Q: The target is an NAD(P)-dependent oxidoreductase from Tetrasphaera, possibly just one domain of it: MSQPDYPITLDVTGRRVLVVGAGPVAERRIRRLLNSAALVDVVAPTATEGIAALADSGSLRWREREFEIEDLVSPRRAWLVHAATGIAGVDDLVGNTAAAEAIWCVRAGDSAKSAAWMPAVGVGRGAADGVQVAVTGGADPPRAPA

The starting binder is an antibody Fv: VH: QVQLVQSGAEVKKPGASVKVSCKASGYTSTSYAIHWVRQAPGQGLEYMGWIYSYSGATNYAQKFQGRVTMTRDTSISTVYMEVRRLRSDDTAVYYCATNLDDKDVWGQGTLVTVSS VL: DIVMTQSPSSLSASVGDRVTITCRASQNISRWLHWYQHEPGKAPKLLIYAASILQGGVTSRFSGSGSGTDFTLTISTLQPEDFATYYCLQDWPEPLTFGGGTKVDIK

Predicted structure:
């Protein structure tokens, strides 16, 4: 089923992280990214009330439209992208373009197509390039303890 | 490591066009948004727009819409920026730049002089 | 378009001085503010990204602070190689916009 993983811890402080999709799964990932001081850039035509409130307060940027492949490289190249629309065609486009750009992509709900996965929580403070990445055999990684 | 190498300086008359090239070298399979920025003598930096070399898509700052065209030739890893209907106030050093993760890569600049 | 207002437009300083440059955005841009150094005859060089994070290979004499609309670049102990023009750049909404620049000259 699974191959041996190479877990790493990613320091996203001040890095542009693109999130494609703005549903409840996206919101959970966004809050983790904001807690890690990433510059969060969200692309989706609609968003949860939580994401909209974060955008209104200036905590993140919300581009209220559909994803375009240029979003991976403009205004700056994304350090990491989350494909979290739940629409396989869109999430595939994000993942395939990210692979072509050598950008790490985390896919919600499809570990077989992801080049990176969100681990059960260990908030990484690694050296400049530390990322914790885990591959699971299942669709639901464990929730991190508080 | 990506390097951006621009074409040489040009002198043009008002009403002409100029086409500046920006070649990415040092790697064979990289795709970038290439941004163009200019600086007129005694002035600050002015953002012009970008081209995404992978798709050929462009985005132009409003001031340059209609006079500037950006294109690419992926076979030689080169993007081009063309300014048409040149005026004396288009005299500037033109820079290309790419967005890499934690590195800025800029071309060396191309002086375009527009004089009668 | 977002207007980025830099102050001062120029200053004169001596080697060893502490230099402070400010940049104000016409609207909230969070931390999407970057500082560049531009020496005559060279391409611009990124110093600080995300308002406060030092770019790799840049001397720690440079520091940045601020969020929202007001941002500061500080050079703690000015060196001969620091005499240049400094620009802030915002990339919150398109189009990207630079501040007007701050020229730091030898006193």
């Amino acid at each position: 089923m699974s191959q041996p993983d190479y877990p790493i811890t990613l320091d996203v402080t001040g890095r542009r992280v693109l999130v494609v999709g703005a549903g409840p799964v996206a919101e959970r990932r966004i809050r983790r990214l904001l807690n890690s001081a990433a510059l969060v850039d969200v692309v989706a035509p609609t968003a949860t009330e939580g994401i909209a409130a974060l955008a209104d307060s200036g905590s993140l940027r919300w581009r209220e439209r559909e994803f375009e492949i240029e979003d991976l490289v403009s205004p700056r190249r994304a350090w990491l992208v989350h494909a979290a629309t739940g629409i396989a065609g869109v999430d595939d486009l994000v993942g395939n373009t990210a692979a072509a750009e050598a950008i790490w992509c985390v896919r919600a709900g499809d570990s077989a197509k992801s080049a990176a996965w969100m681990p059960a929580v260990g908030v990484g403070r690694g050296a400049a390039d530390g990322v914790q990445v885990a591959v699971t055999g299942g669709a639901d990684p464990p929730r991190a303890p508080a | 490591q990506v390097q951006l190498v621009q074409s040489g300086a040009e002198v043009k008359k008002p009403g002409a066009s100029v086409k500046v090239s920006c070649k990415a070298s040092g790697y064979t399979s990289t795709s970038y948004a290439i941004h163009w920025v200019r600086q007129a003598p005694g002035q600050g930096l002015e953002y012009m727009g970008w081209i995404y070399s992978y798709s050929g898509a462009t985005n132009y700052a409003q001031k340059f819409q209609g006079r500037v065209t950006m294109t690419r030739d992926t076979s030689i890893s080169t993007v081009y920026m063309e300014v048409r209907r040149l005026r004396s106030d288009d005299t500037a050093v033109y820079y290309c730049a790419t967005n890499l993760d934690d590195k800025d890569v800029w071309g060396q600049g191309t002086l375009v002089t527009v004089s009668s | 378009d977002i207007v980025m207002t830099q102050s001062p437009s120029s200053l004169s300083a001596s080697v060893g001085d502490r230099v402070t440059i400010t940049c104000r955005a016409s609207q909230n841009i969070s931390r999407w503010l970057h500082w560049y150094q531009h020496e005559p005859g060279k391409a611009p060089k990124l110093l600080i990204y995300a308002a406060s994070i030092l770019q790799g290979g840049v001397t720690s004499r440079f520091s940045g602070s601020g969020s929202g609309t007001d941002f500061t670049l500080t050079i703690s102990t000015l060196q001969p190689e620091d005499f240049a023009t400094y620009y802030c750049l915002q990339d919150w909404p398109e189009p990207l916009t630079f501040g007007g620049g701050t020229k730091v000259d030898i006193k």

Where do they meet?

A: The heavy chain covers the target's helical residues I69, E70, V73 and E101. The light chain lies across strand residues L39 and R61 and the loop around G58. Both reach the arginine-rich patch of target R15, R76 and R77. Numbering is sequential along each chain. All structures and binding effects here are computed estimates, with no experimental test behind them.

Q: What does heavy W50→K do?

A: The modelled interface deteriorates. The tryptophan rests against target E70 and S74 and hydrogen-bonds to S74. Lysine gives that up and sits near the like charge of target R63. The pose shifts, and heavy Y52 trades target I69 and V73 for E68 and D71. Both the missing ring and repulsion may contribute.

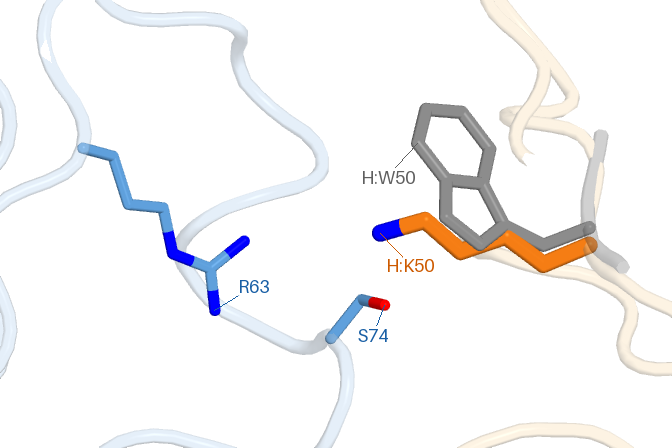
Heavy W50→K near target R63 and S74, with the old binder laid onto the new pose; the old side chain is gray, the new one orange and the target's residues blue. These views use one predicted model apiece and draw its polar contacts as dashes; a bond that most other predictions lack is treated as absent in the text.

Q: And light N28→D?

A: This mutant is less likely to bind, by the model. Asparagine only grazes target S57 and G58, and aspartate makes no lasting contact. Elsewhere, light Y36 loses its hydrogen bond to target R76, though the local contacts do not show why.

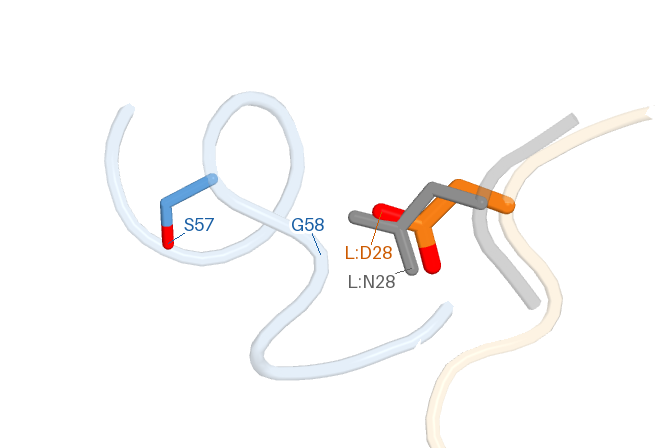
Light N28→D beside target S57 and G58.

Q: What about light P93→Y?

A: The modelled interface improves, and this mutant becomes the running best. Both residues merely brush target R61, so contacts do not explain the gain. Replacing proline might relax the loop carrying light D91 and W92, which both engage the target.

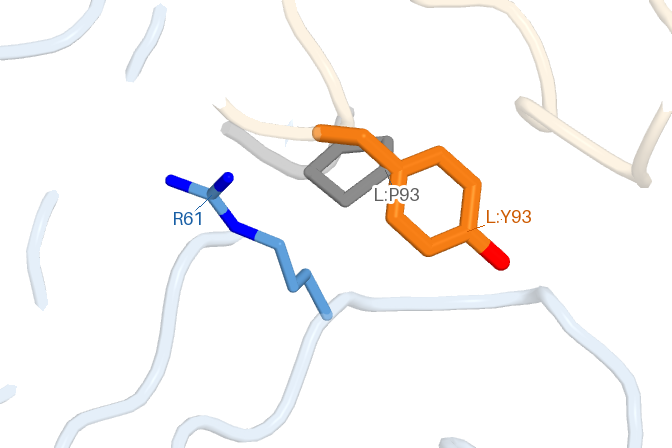
Light P93→Y near target R61.

Q: How do light S30→T and light H34→F fare together?

A: The modelled interface deteriorates sharply. Serine hydrogen-bonds to the backbone of target G58, whereas threonine only leans against that residue. Phenylalanine presses more closely on target R76 than histidine does, but lacks its polar nitrogens. Heavy H35 also gains contact with target P75. Either mutation, or both, could be responsible.

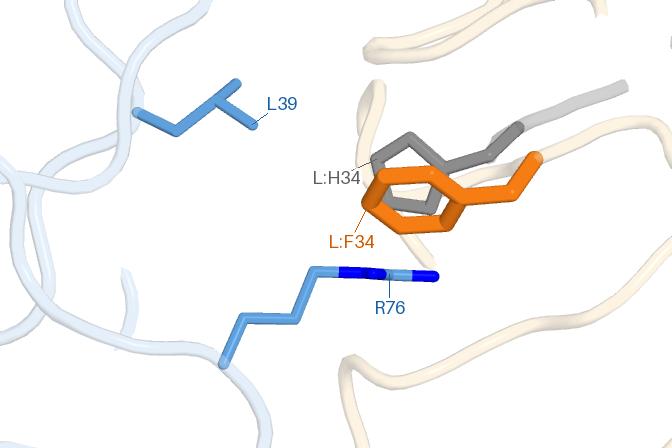
Light H34→F with target L39 and R76.

Q: What happens with heavy Y54→W?

A: The modelled interface is essentially unchanged, so tyrosine stays. It lies against target I69, while tryptophan lies against target A100. One nonpolar contact seems to be worth about as much as the other.

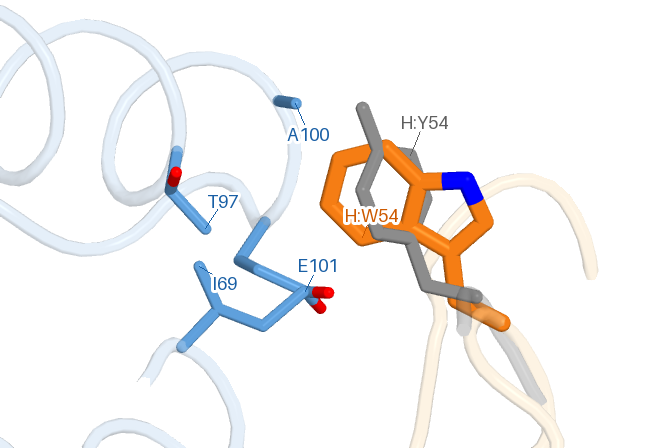
Heavy Y54→W among target I69, T97, A100 and E101.

Q: And heavy D102→E?

A: By the model, binding is about as likely as before, and aspartate is kept. It forms a salt bridge with target R15 and touches W79. The longer glutamate still touches R15 but loses both the bridge and the W79 contact. The contacts do not explain why this costs so little.

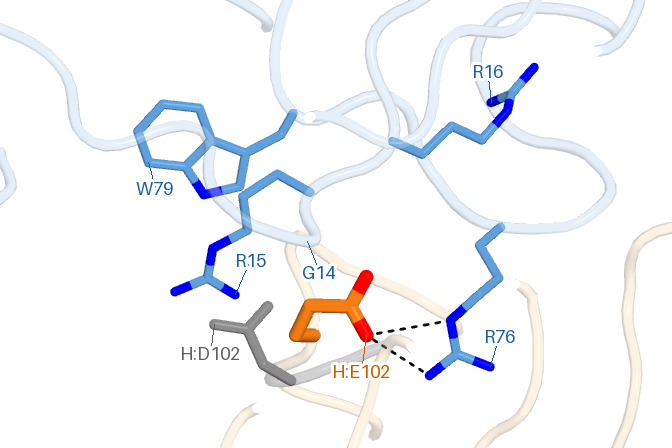
Heavy D102→E with target G14, R15, R16, R76 and W79.

Q: What comes of light I53→F?

A: The modelled interface holds steady, and the mutation is not carried forward. Isoleucine touches target T13, and the broader phenylalanine covers G14 as well. Extra nonpolar coverage of this loop apparently adds little.

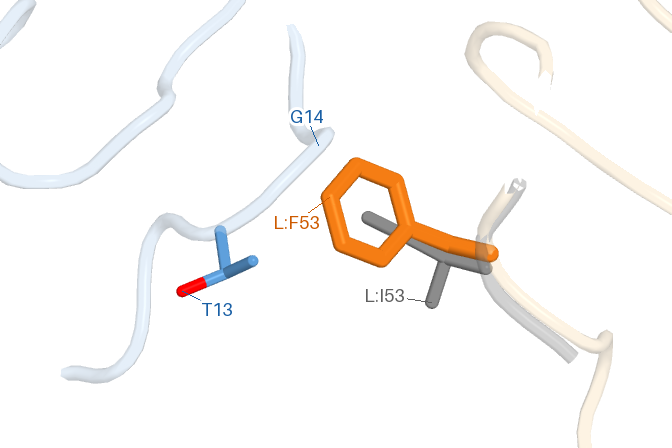
Light I53→F against target T13 and G14.

Q: What about light S30→H?

A: The model makes this mutant less likely to bind than the running best. Histidine sits against target G58 without serine's hydrogen bond to its backbone. The ring can donate a hydrogen bond in principle, but seems poorly placed to do so here.

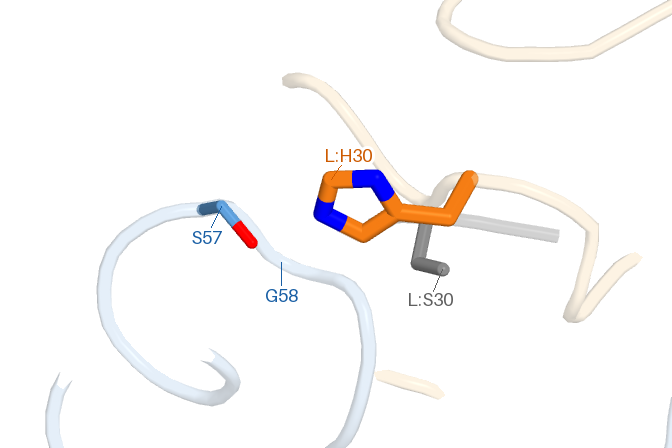
Light S30→H beside target S57 and G58.

Q: And heavy A33→V with light R31→H?

A: Together they make the modelled interface deteriorate. Valine keeps alanine's contact with target V73. Arginine hydrogen-bonds to the backbone of target A37 and A38 and lies along L39, while the shorter histidine only skims L39. Those lost bonds are the likelier cause, although the pairing leaves valine's share unknown.

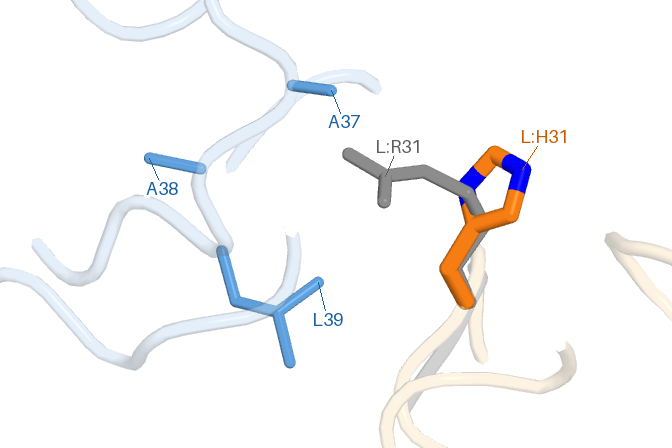
Light R31→H near target A37, A38 and L39.

Q: What does light S30→N do?

A: This mutant is more likely to bind, by the model, and takes over as the running best, with light Y93 retained. Asparagine preserves the hydrogen bond to the backbone of target G58 and also bonds to that of S59. Its compact amide appears to have the right reach for this loop.

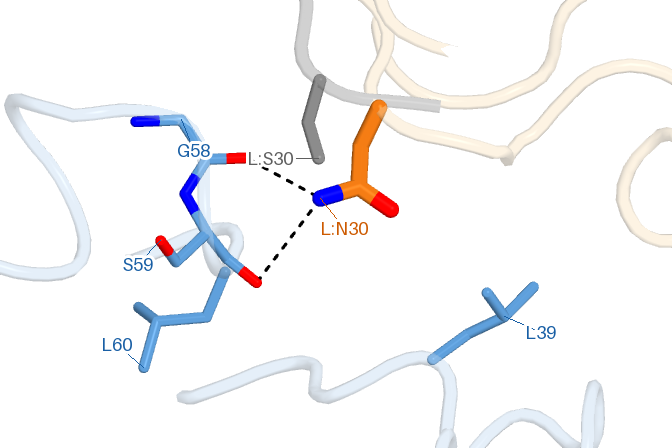
Light S30→N with target L39, G58, S59 and L60.

Q: How does light R31→Y fare?

A: The modelled interface deteriorates. Like histidine, tyrosine loses the bonds to the backbone of target A37 and A38 and hardly reaches L39. Neighbouring light N30 also lets go of target S59. With no second mutation involved, this points to a need for arginine's flexible length and hydrogen-bond donors.

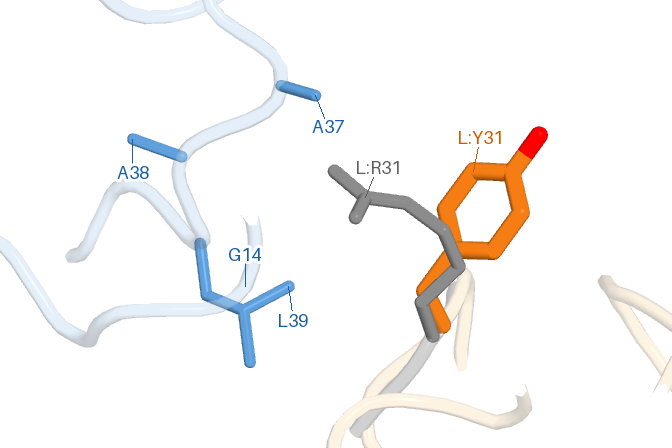
Light R31→Y with target G14, A37, A38 and L39.

Q: And heavy A57→S?

A: There is no clear change in the modelled interface, so alanine remains. Serine keeps the contact with target E70 and adds a hydrogen bond to it. That bond may do little more than replace one with water.

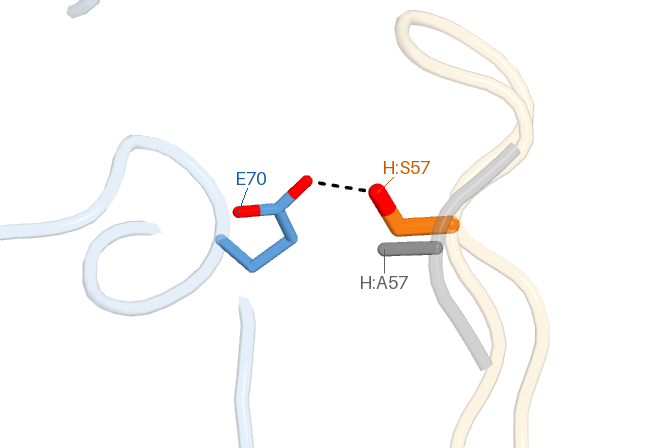
Heavy A57→S beside target E70.

Q: What about heavy Y32→F?

A: The mutant is about as likely to bind as the running best, by the model, and is not kept. Neither ring makes sustained contact with the target, so removing the hydroxyl probably has little to disturb.

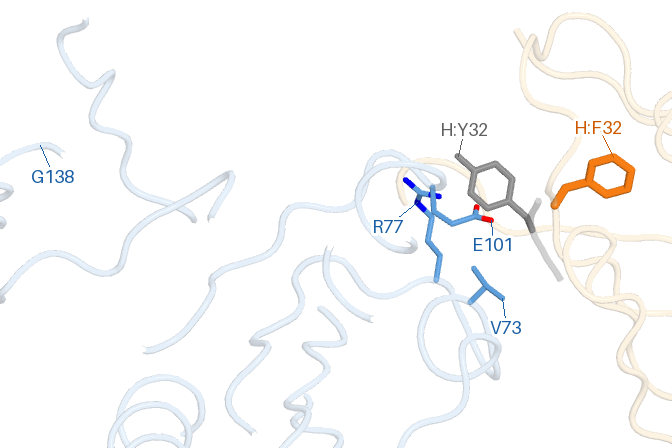
Heavy Y32→F with target V73, R77, E101 and G138.

Q: What follows from heavy A57→R together with light Y49→E?

A: Binding becomes far less likely, by the model. Arginine stays against target E70 and forms a salt bridge with E68. Glutamate bridges to target R15 and R76, replacing a framework tyrosine that lies against R15 and hydrogen-bonds to it. Light R31 also gains contact with target A37. These gains do not explain the decline. Losing the ring, or the cost of stripping water from new charges, may outweigh them, but neither mutation can be singled out.

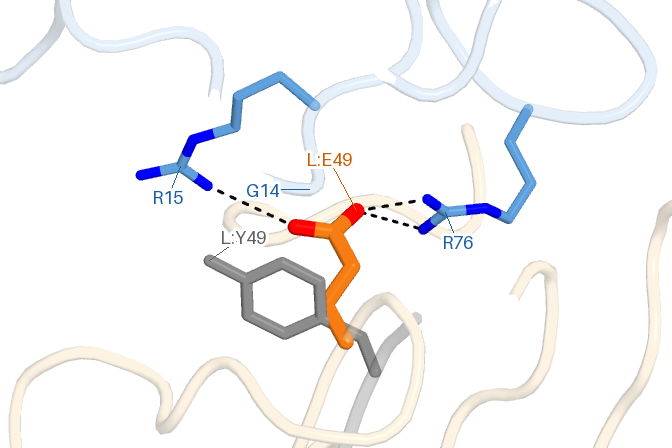
Light Y49→E with target G14, R15 and R76.

Q: And light N30→F?

A: The modelled interface deteriorates severely. Phenylalanine touches target G58, but its ring cannot replace the hydrogen bonds to the backbone of G58 and S59. A new backbone bond from light D91 to target R61 and a contact between light L96 and target P75 do not compensate. As with threonine and histidine, touching this loop seems a poor substitute for bonding to it.

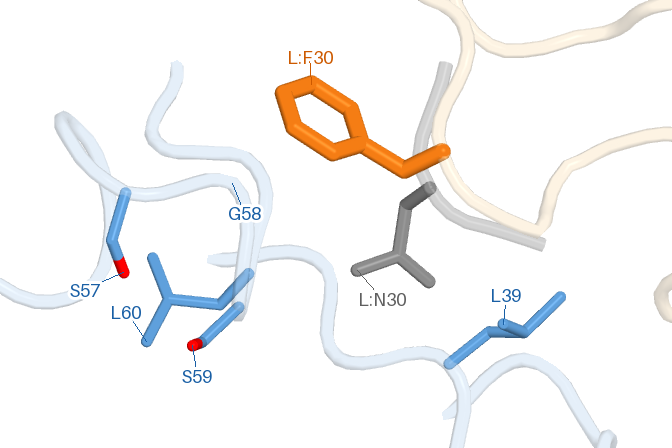
Light N30→F with target L39, S57, G58, S59 and L60.

Q: What do heavy Y54→R and heavy L100→N do together?

A: The modelled interface improves, giving a new running best. Arginine exchanges tyrosine's contact with target I69 for a salt bridge to E101 and a hydrogen bond to the backbone of A100. Asparagine settles against target R77, where leucine has no stable contact. Heavy N99 moves from R77 to hydrogen-bond with target R76 and the P75 backbone, and heavy D101 gains a salt bridge to target R15. Heavy W50 loses its bond to target S74, and light I53 leaves target T13. The new polar contacts plausibly outweigh these losses, but the credit belongs to the pair.

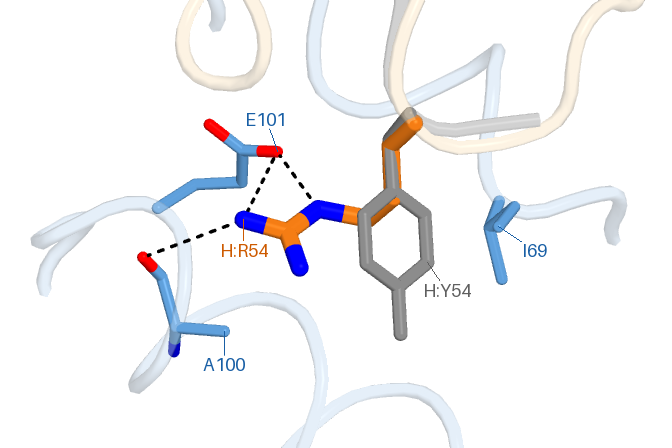
Heavy Y54→R with target I69, A100 and E101.

Q: Which design is best overall?

A: The one carrying light P93→Y, light S30→N, heavy Y54→R and heavy L100→N. By the model it is far more likely to bind than the starting Fv, and its interface is predicted with confidence.

Its sequence is: VH: QVQLVQSGAEVKKPGASVKVSCKASGYTSTSYAIHWVRQAPGQGLEYMGWIYSRSGATNYAQKFQGRVTMTRDTSISTVYMEVRRLRSDDTAVYYCATNNDDKDVWGQGTLVTVSS VL: DIVMTQSPSSLSASVGDRVTITCRASQNINRWLHWYQHEPGKAPKLLIYAASILQGGVTSRFSGSGSGTDFTLTISTLQPEDFATYYCLQDWYEPLTFGGGTKVDIK

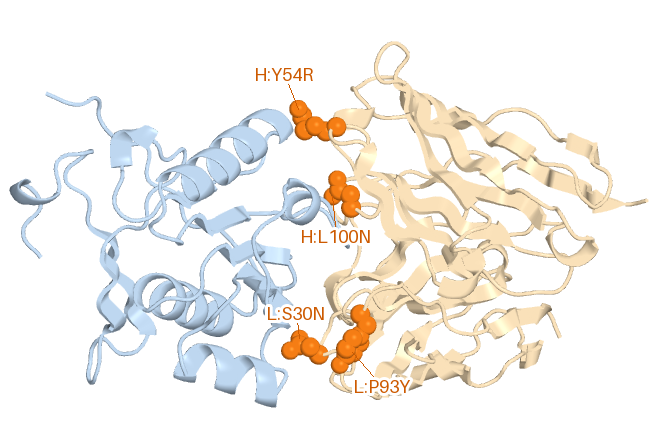
The whole final complex, with the target pale blue, the binder pale orange and the side chains that differ from the start as orange spheres.

Q: What does this target want from a binder?

A: The predictions favor hydrogen-bond donors that fit its exposed backbone: a compact asparagine at light 30 for target G58 and S59, and a long arginine at light 31 for target A37 and A38. They favor tryptophan at heavy 50 against target E70 and S74 and, as a pair, arginine at heavy 54 facing target E101 with asparagine at heavy 100 beside target R77. Tyrosine is preferred to proline at light 93, for reasons that remain unclear.

Other aromatics carry much of the modelled interface: heavy Y52 over target I69 and V73, light W32 and W92 around target R61, and light Y49 against target R15. Acidic heavy D101 and D102 pair with target R15, and light D91 with target R76. Conservative changes at heavy 32, 57 and 102 or light 53 make little predicted difference.

The predictions argue against rings at light 30 or 31, lysine at heavy 50 and aspartate at light 28. They also disfavor light T30 combined with light F34, and heavy R57 combined with light E49, a pairing that fares much worse despite its new salt bridges.